# Minibinder substitutions against a Cytophagales ATPase

The target is an ATPase from Cytophagales, possibly a single domain of it.

Target sequence: MIKNTFTADFEINASPKMLYPYLNTAGGLAQWFADDVTLDGDKNFLFFWDDSEIKAKVAGQRSNVYVKYEFIDEDEEPSYIEFKLEVNELTEATFLVVTDHSSNFDDEELFEMWEQMVSSLKEIVGG

Starting binder sequence: GDDDDEGLSLAEVAARLAAAETPEEALRLIVNVQENNPGAHVILFQLQKIAGPDDPALKRRFSEAMKGKDKEEAIARYEAAKAEDEAEEERRRQ

Backbone model:
Amino acid sequence: MIKNTFTADFEINASPKMLYPYLNTAGGLAQWFADDVTLDGDKNFLFFWDDSEIKAKVAGQRSNVYVKYEFIDEDEEPSYIEFKLEVNELTEATFLVVTDHSSNFDDEELFEMWEQMVSSLKEIVGG
Amino acid sequence: GDDDDEGLSLAEVAARLAAAETPEEALRLIVNVQENNPGAHVILFQLQKIAGPDDPALKRRFSEAMKGKDKEEAIARYEAAKAEDEAEEERRRQ
């Protein structure tokens, strides 16, 4: 089955520098994205959702700009999540751009789920 | 789609999960999504939250079930985890 790539923007009232540690560190991700997050000896991220451990590698990153997590599993086409920070040149508003390449669900189906997850991050950073 | 969960939208799955009368019914819905989307770890976690409240035993049983390669193995893993929990509870009563 061919995966769809979901992409959505979420305005967050915080600077990229404030937000980035919540996207690229185990401690930051554990506050909103997963139940717990640790690193293994090879610098892979171990995400814990309930009692399930899911391993991902950092497929790419740039400080205060983006981080991409590619899941390490037995799926032939790798699934990934990317978090990117963009600032609107006119309003100076910061946007978290989420990309989710893991399923065949449409953007409309996934938006509400991601909006709920991101709302937890907004509460933590005050906006 | 058919009512066998094949081709259901995410909204339809979520609605059925919220209306599920038993954990086993909810699990079958989630495992069907997993079979069609095995790498959708974030989505599968969110569906499990709808299906199970903050009940650690249920979360453990679902986590064990999700290790199954297909629906049959997933159900067998769930039942084994449930039986283990029930045996432990029986021991504490005696």

All structures and effects of sequence changes described here are computed predictions, not measurements.

1. What does A14→K, in the binder's first helix, do? The mutant outperforms the starting design in silico and becomes the reference, on which further substitutions are made. A14 has no steady contact with the target, whereas K14 lies against target E109 and forms a salt bridge with it. Nearby, the backbone of binder L10 moves its hydrogen bond from target E109 to D107, and the backbone of binder A11 also bonds to D107. A polar partner for E109 probably helps seat this end of the helix.

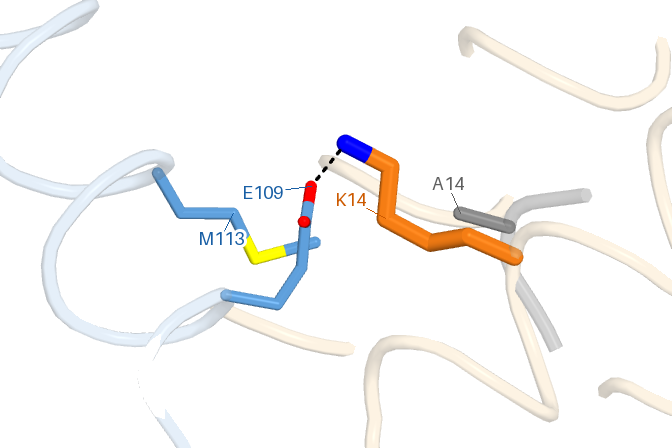
A14→K with target E109 and M113, showing the old side chain in gray, the new one in orange and target residues in blue. These views use one predicted model apiece and draw its polar contacts as dashes; the text counts only contacts that most of the models share.

2. How does A40→L/K67→R, in a binder loop and helix 4, compare with the reference? Predicted binding is far weaker. A40 rests against target S102 and K67 has no lasting contact, but the mutant cannot be placed on the target with confidence. Leucine may be too bulky for the space alanine occupies, although neither substitution is tested alone.

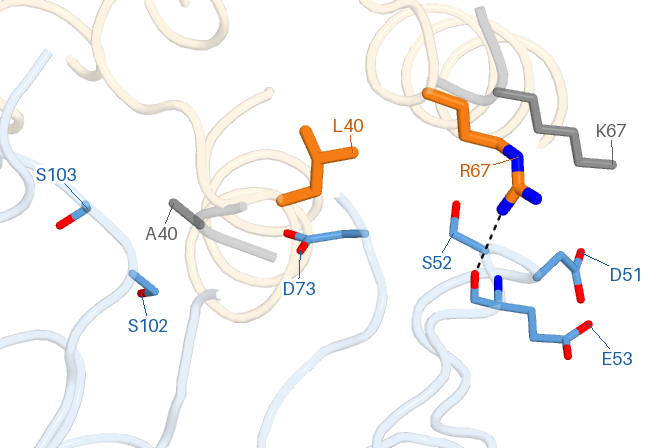
A40→L/K67→R with target D51, S52, E53, D73, S102 and S103.

3. What follows from L10→P in helix 1? The modelled interface deteriorates sharply. L10 nestles among target F105, E109, L110 and M113 while its backbone bonds to target D107, and with proline no reliable arrangement of the complex emerges. Proline lacks both leucine's reach and a backbone NH, so it plausibly gives up the packing and the hydrogen bond together.

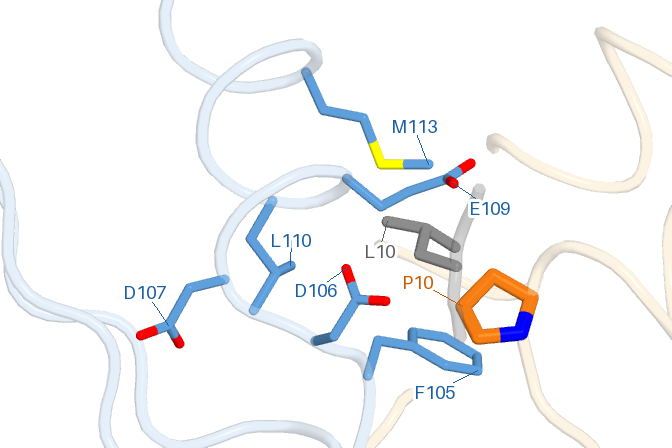
L10→P with target F105, D107, E109, L110 and M113.

4. Does N36→V in helix 2 make a difference? Predicted binding is about the same, and the reference keeps N36. Asparagine only grazes target M1, and valine only grazes target M1 and N104. The position seems too peripheral for this change in polarity to matter.

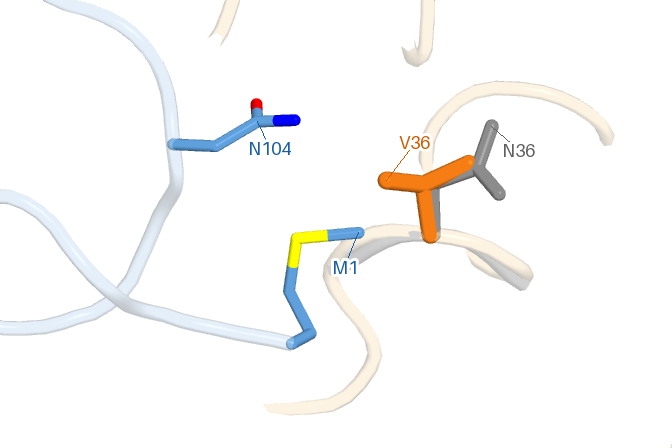
N36→V with target M1 and N104.

5. How does S9→R/F45→Y, just before helix 1 and within helix 3, fare? This mutant is a poorer predicted binder. F45 lies against target W49, and Y45 keeps that contact while reaching target D50 and hydrogen bonding to target D35. However, S9 sits against target D107, whereas R9 merely brushes target F105 and E109. Binder L10 and A11 lose their backbone bonds to D107, and L10 leaves target L110 and bonds to E109 instead. The disturbance at helix 1 may outweigh the tyrosine's new bond, but the two effects cannot be separated.

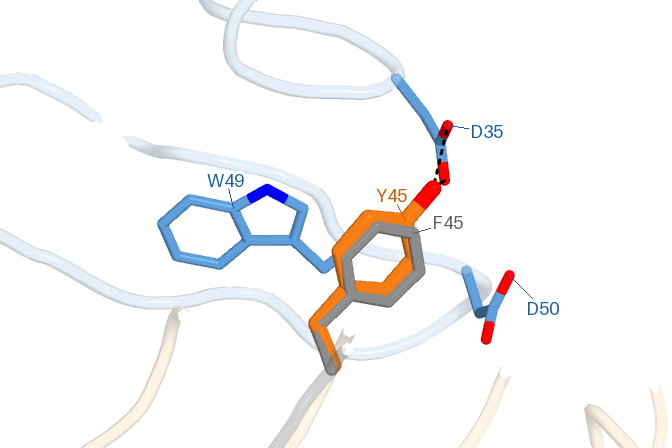
F45→Y with target D35, W49 and D50.

6. What happens with S9→M/K59→M, the latter in helix 4? The pair is predicted to destabilize the complex greatly. Binder position 9 trades target D107 for E109, and again the backbone bonds from binder L10 and A11 to D107 disappear, along with L10's contact with target L110. M59 lies against target D50, which K59 only skims in the reference, but offers that acidic residue no positive charge. Either substitution could be responsible.

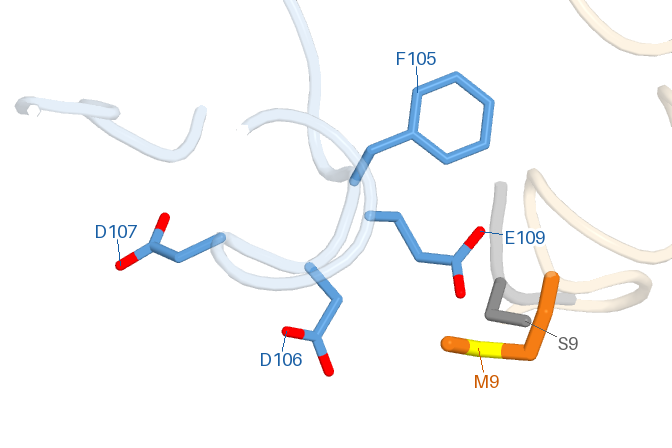
S9→M with target F105, D106, D107 and E109.

7. What is the effect of Q46→T in helix 3? The mutant underperforms in silico by a wide margin. Q46 spans target M113 and M117, while the shorter, branched threonine reaches only M113. Binder helix 1 also loses its backbone bonds to target D107 and its contact with target L110. Side-chain length at position 46 may therefore help align the binder along this target helix.

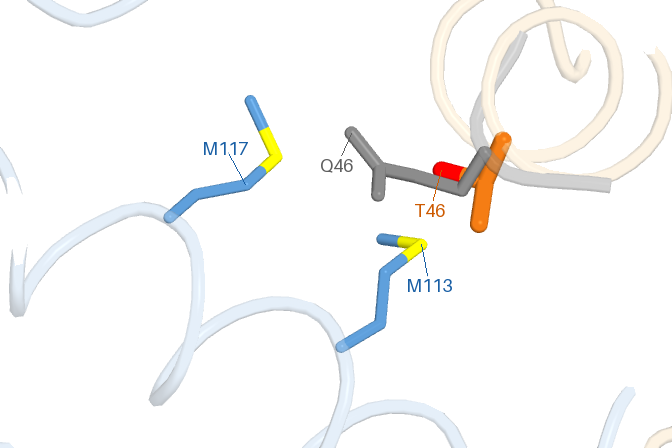
Q46→T with target M113 and M117.

8. How does helix 1 respond to K14→N? The mutant performs about as well as the reference in silico, and K14 stays. Asparagine still lies against target E109, with a hydrogen bond replacing the salt bridge. This suggests that a polar contact with E109 matters more than a full positive charge.

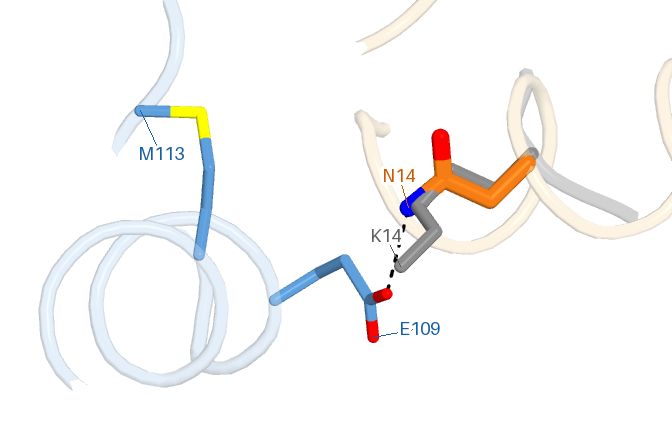
K14→N with target E109 and M113.

9. Does K67→N in helix 4 alter the prediction? The modelled interface is essentially unchanged, and the substitution is not kept. Neither lysine nor asparagine holds a steady contact with the target here.

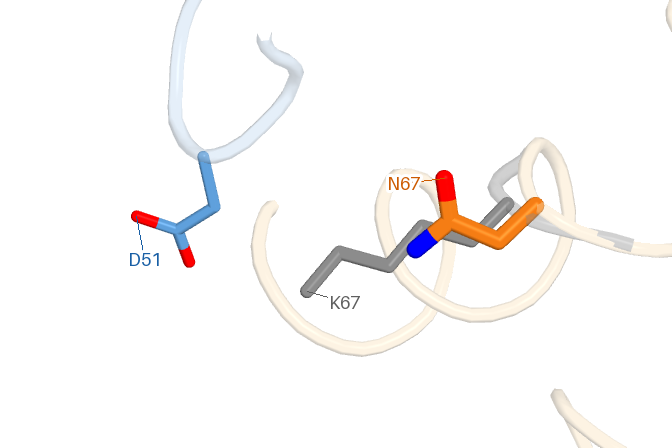
K67→N with target D51.

10. What comes of A11→H/K14→N, both in helix 1? Predicted binding is roughly level with the reference, which stands. H11 loses alanine's contact with target E109 but keeps the bond to target D107, which comes from the backbone and so can survive a change of side chain. N14 again hydrogen bonds to E109 in place of the salt bridge.

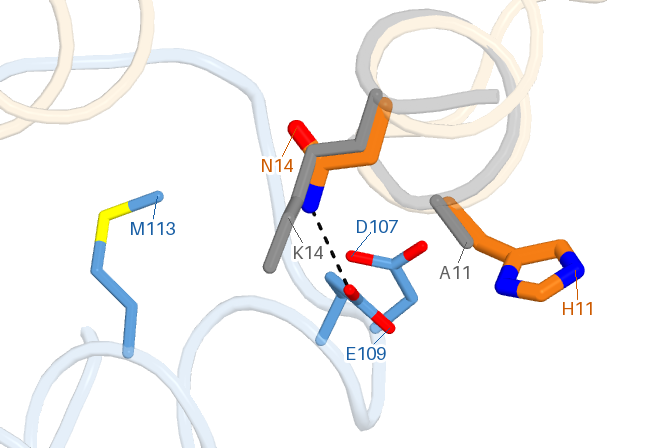
A11→H/K14→N with target D107, E109 and M113.

11. How does I43→N in helix 3 perform? It is a far poorer predicted binder. I43 presses against target F105 and L110, and the mutant has no dependable placement on the target. Asparagine is similar in size but polar, and burying its amide against these hydrophobic side chains is likely to be costly.

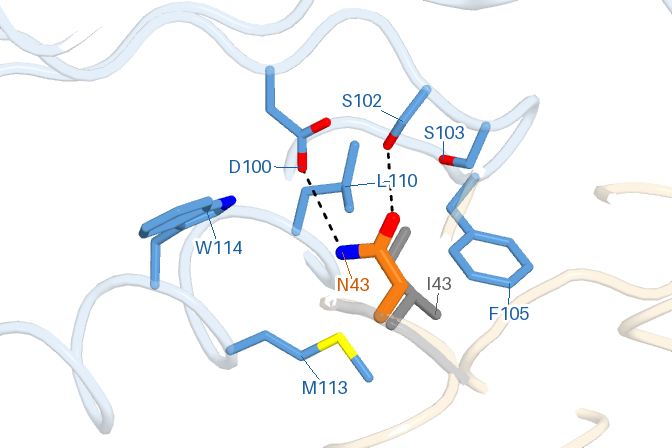
I43→N with target F105, L110, M113 and W114.

12. What does G52→T/K67→A, in a binder loop and helix 4, bring? The modelled interface improves, and both substitutions join K14 in the reference. G52 has no steady target contact, T52 only brushes target D50, and position 67 has no steady contact before or after. These contacts do not explain the gain, and neither substitution can be credited alone.

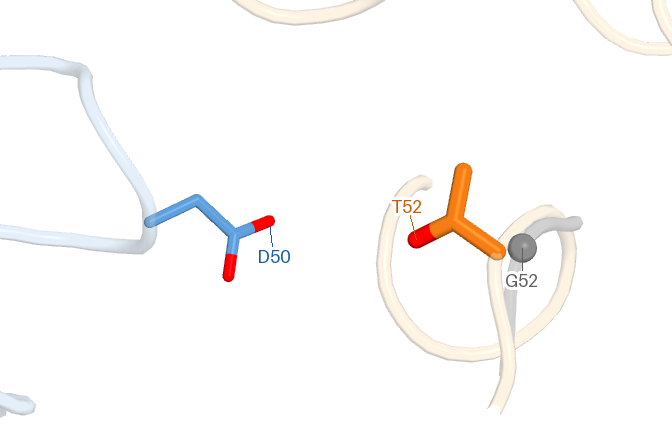
G52→T with target D50.

13. How does H41→L in helix 3 compare with this reference? Predicted binding is much weaker. Both side chains lie against target I54 and F71, but only histidine hydrogen bonds to target D73. Binder V42 also loses contact with target W114, while binder A40 gains target S103 and binder F45 gains target S52 and I54. The added packing apparently cannot replace what histidine's polar ring provides.

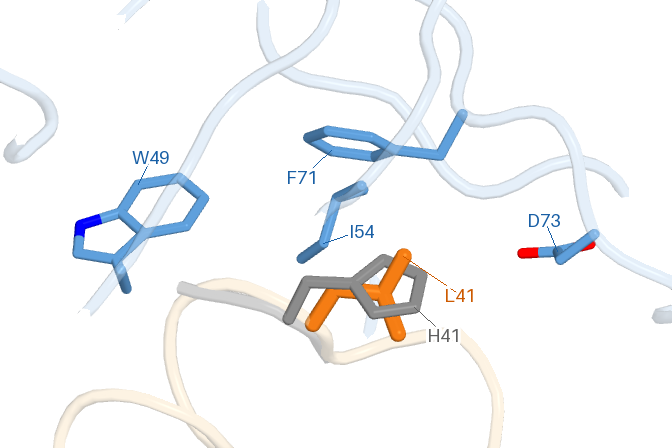
H41→L with target W49, I54, F71 and D73.

14. What results from S63→M in helix 4? The substitution is predicted to destabilize the complex severely. S63 sits against target D51 and hydrogen bonds to its backbone, whereas M63 makes no consistent target contact. A small hydroxyl side chain probably suits this close approach to the target loop better than a long, nonpolar one.

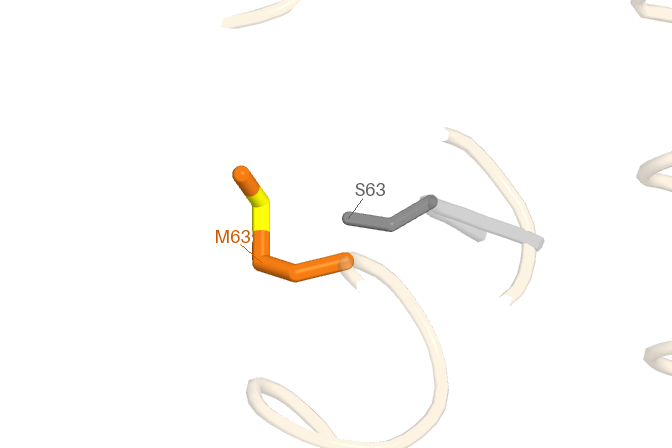
S63→M, with the old binder laid onto the new pose and no target residue close enough to draw.

15. Does G68→A, in a binder loop, shift the outcome? The mutant roughly matches the reference in silico, so G68 remains. Neither residue steadily engages the target. A hydrogen bond appears elsewhere, between binder Q48 and target D50, without an evident benefit.

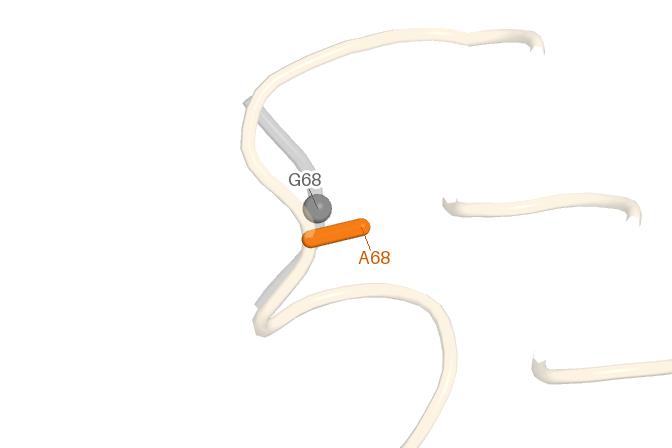
G68→A, with no target residue near enough to draw.

16. What does I43→N do now that the reference carries T52 and A67? It underperforms in silico, though less severely than before. I43 here contacts target F105, L110 and M113, and N43 keeps F105 and M113 but loses L110. Binder L10 also leaves target L110, binder S9 and L10 let go of target D107, and binder residues 9 to 11 hydrogen bond to target E109. Both tests point to a preference for a hydrophobic side chain at position 43.

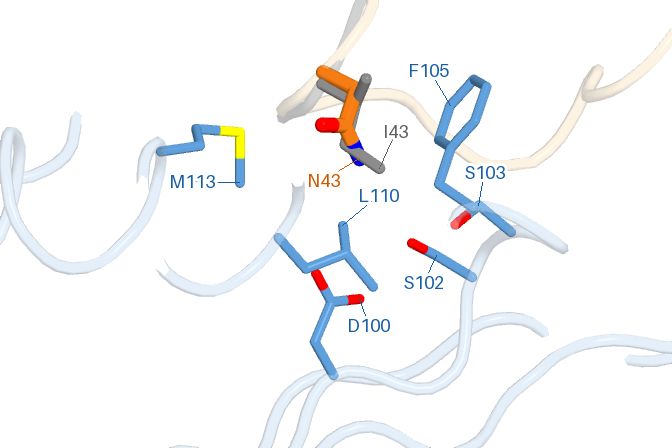
I43→N with target S102, S103, F105, L110 and M113.

17. How does F45→A in helix 3 fare? Predicted binding is stronger, and the mutant becomes the reference. F45 contacts target W49 and D50, while A45 retains only W49. Binder Q48 now lies against D50 and hydrogen bonds to it, and binder K49 gains a salt bridge with target D35. Removing the ring may give these polar side chains room to reach the target's acidic residues.

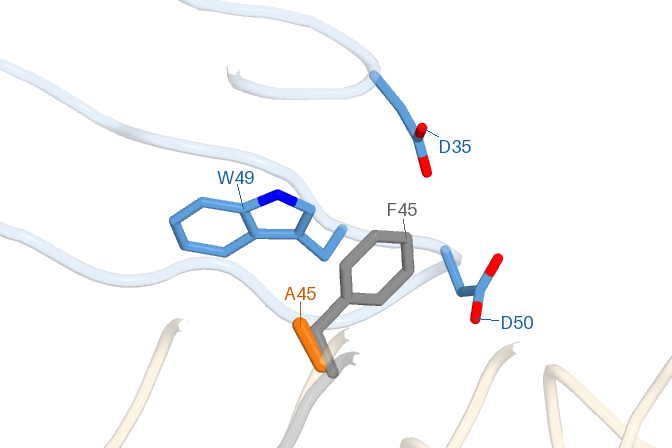
F45→A with target D35, W49 and D50.

The best design overall carries A14→K/F45→A/G52→T/K67→A and is a far better predicted binder than the start.

Final binder sequence: GDDDDEGLSLAEVKARLAAAETPEEALRLIVNVQENNPGAHVILAQLQKIATPDDPALKRRFSEAMAGKDKEEAIARYEAAKAEDEAEEERRRQ

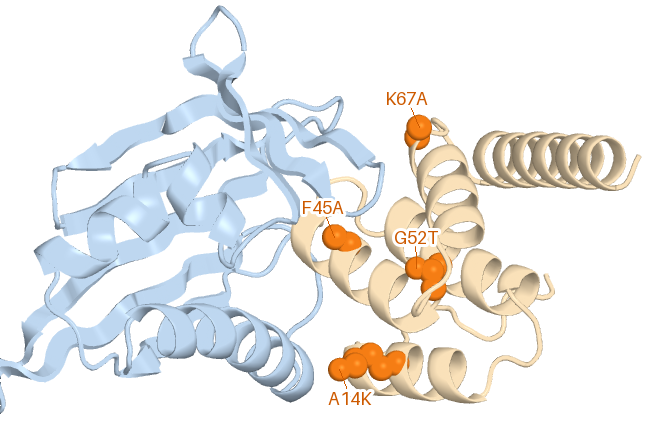
The whole final complex, with the target in pale blue, the binder in pale orange and the side chains that differ from the start as orange spheres.

Against this target, the predictions favor a hydrophobic center with well-placed polar contacts around it. Binder L10 and I43 supply nonpolar side chains for target F105 and L110, and the long binder Q46 covers target M113 and M117. Binder V42 sits among target F33, W49, I81, W114 and M117, although no mutant tests it.

Around that center, the favored binder has histidine at 41 to bond with target D73, serine at 63 for the backbone of target D51, and lysine or asparagine at 14 for target E109. Alanine is preferred to phenylalanine at binder position 45, where Q48, K49 and K59 of the binder meet the nearby acidic patch of target D35 and D50. The backbone bonds from binder L10 and A11 to target D107 also appear worth preserving, since several poorer predicted binders lose them.

In the binder, the predictions argue against proline at 10, leucine at 41, asparagine at 43, threonine at 46 and methionine at 63. Larger residues at 9 and 40 are suspect too, though they are seen only in paired substitutions. Positions 36 and 68 tolerate the changes tried, and 67 accepts asparagine with little predicted effect.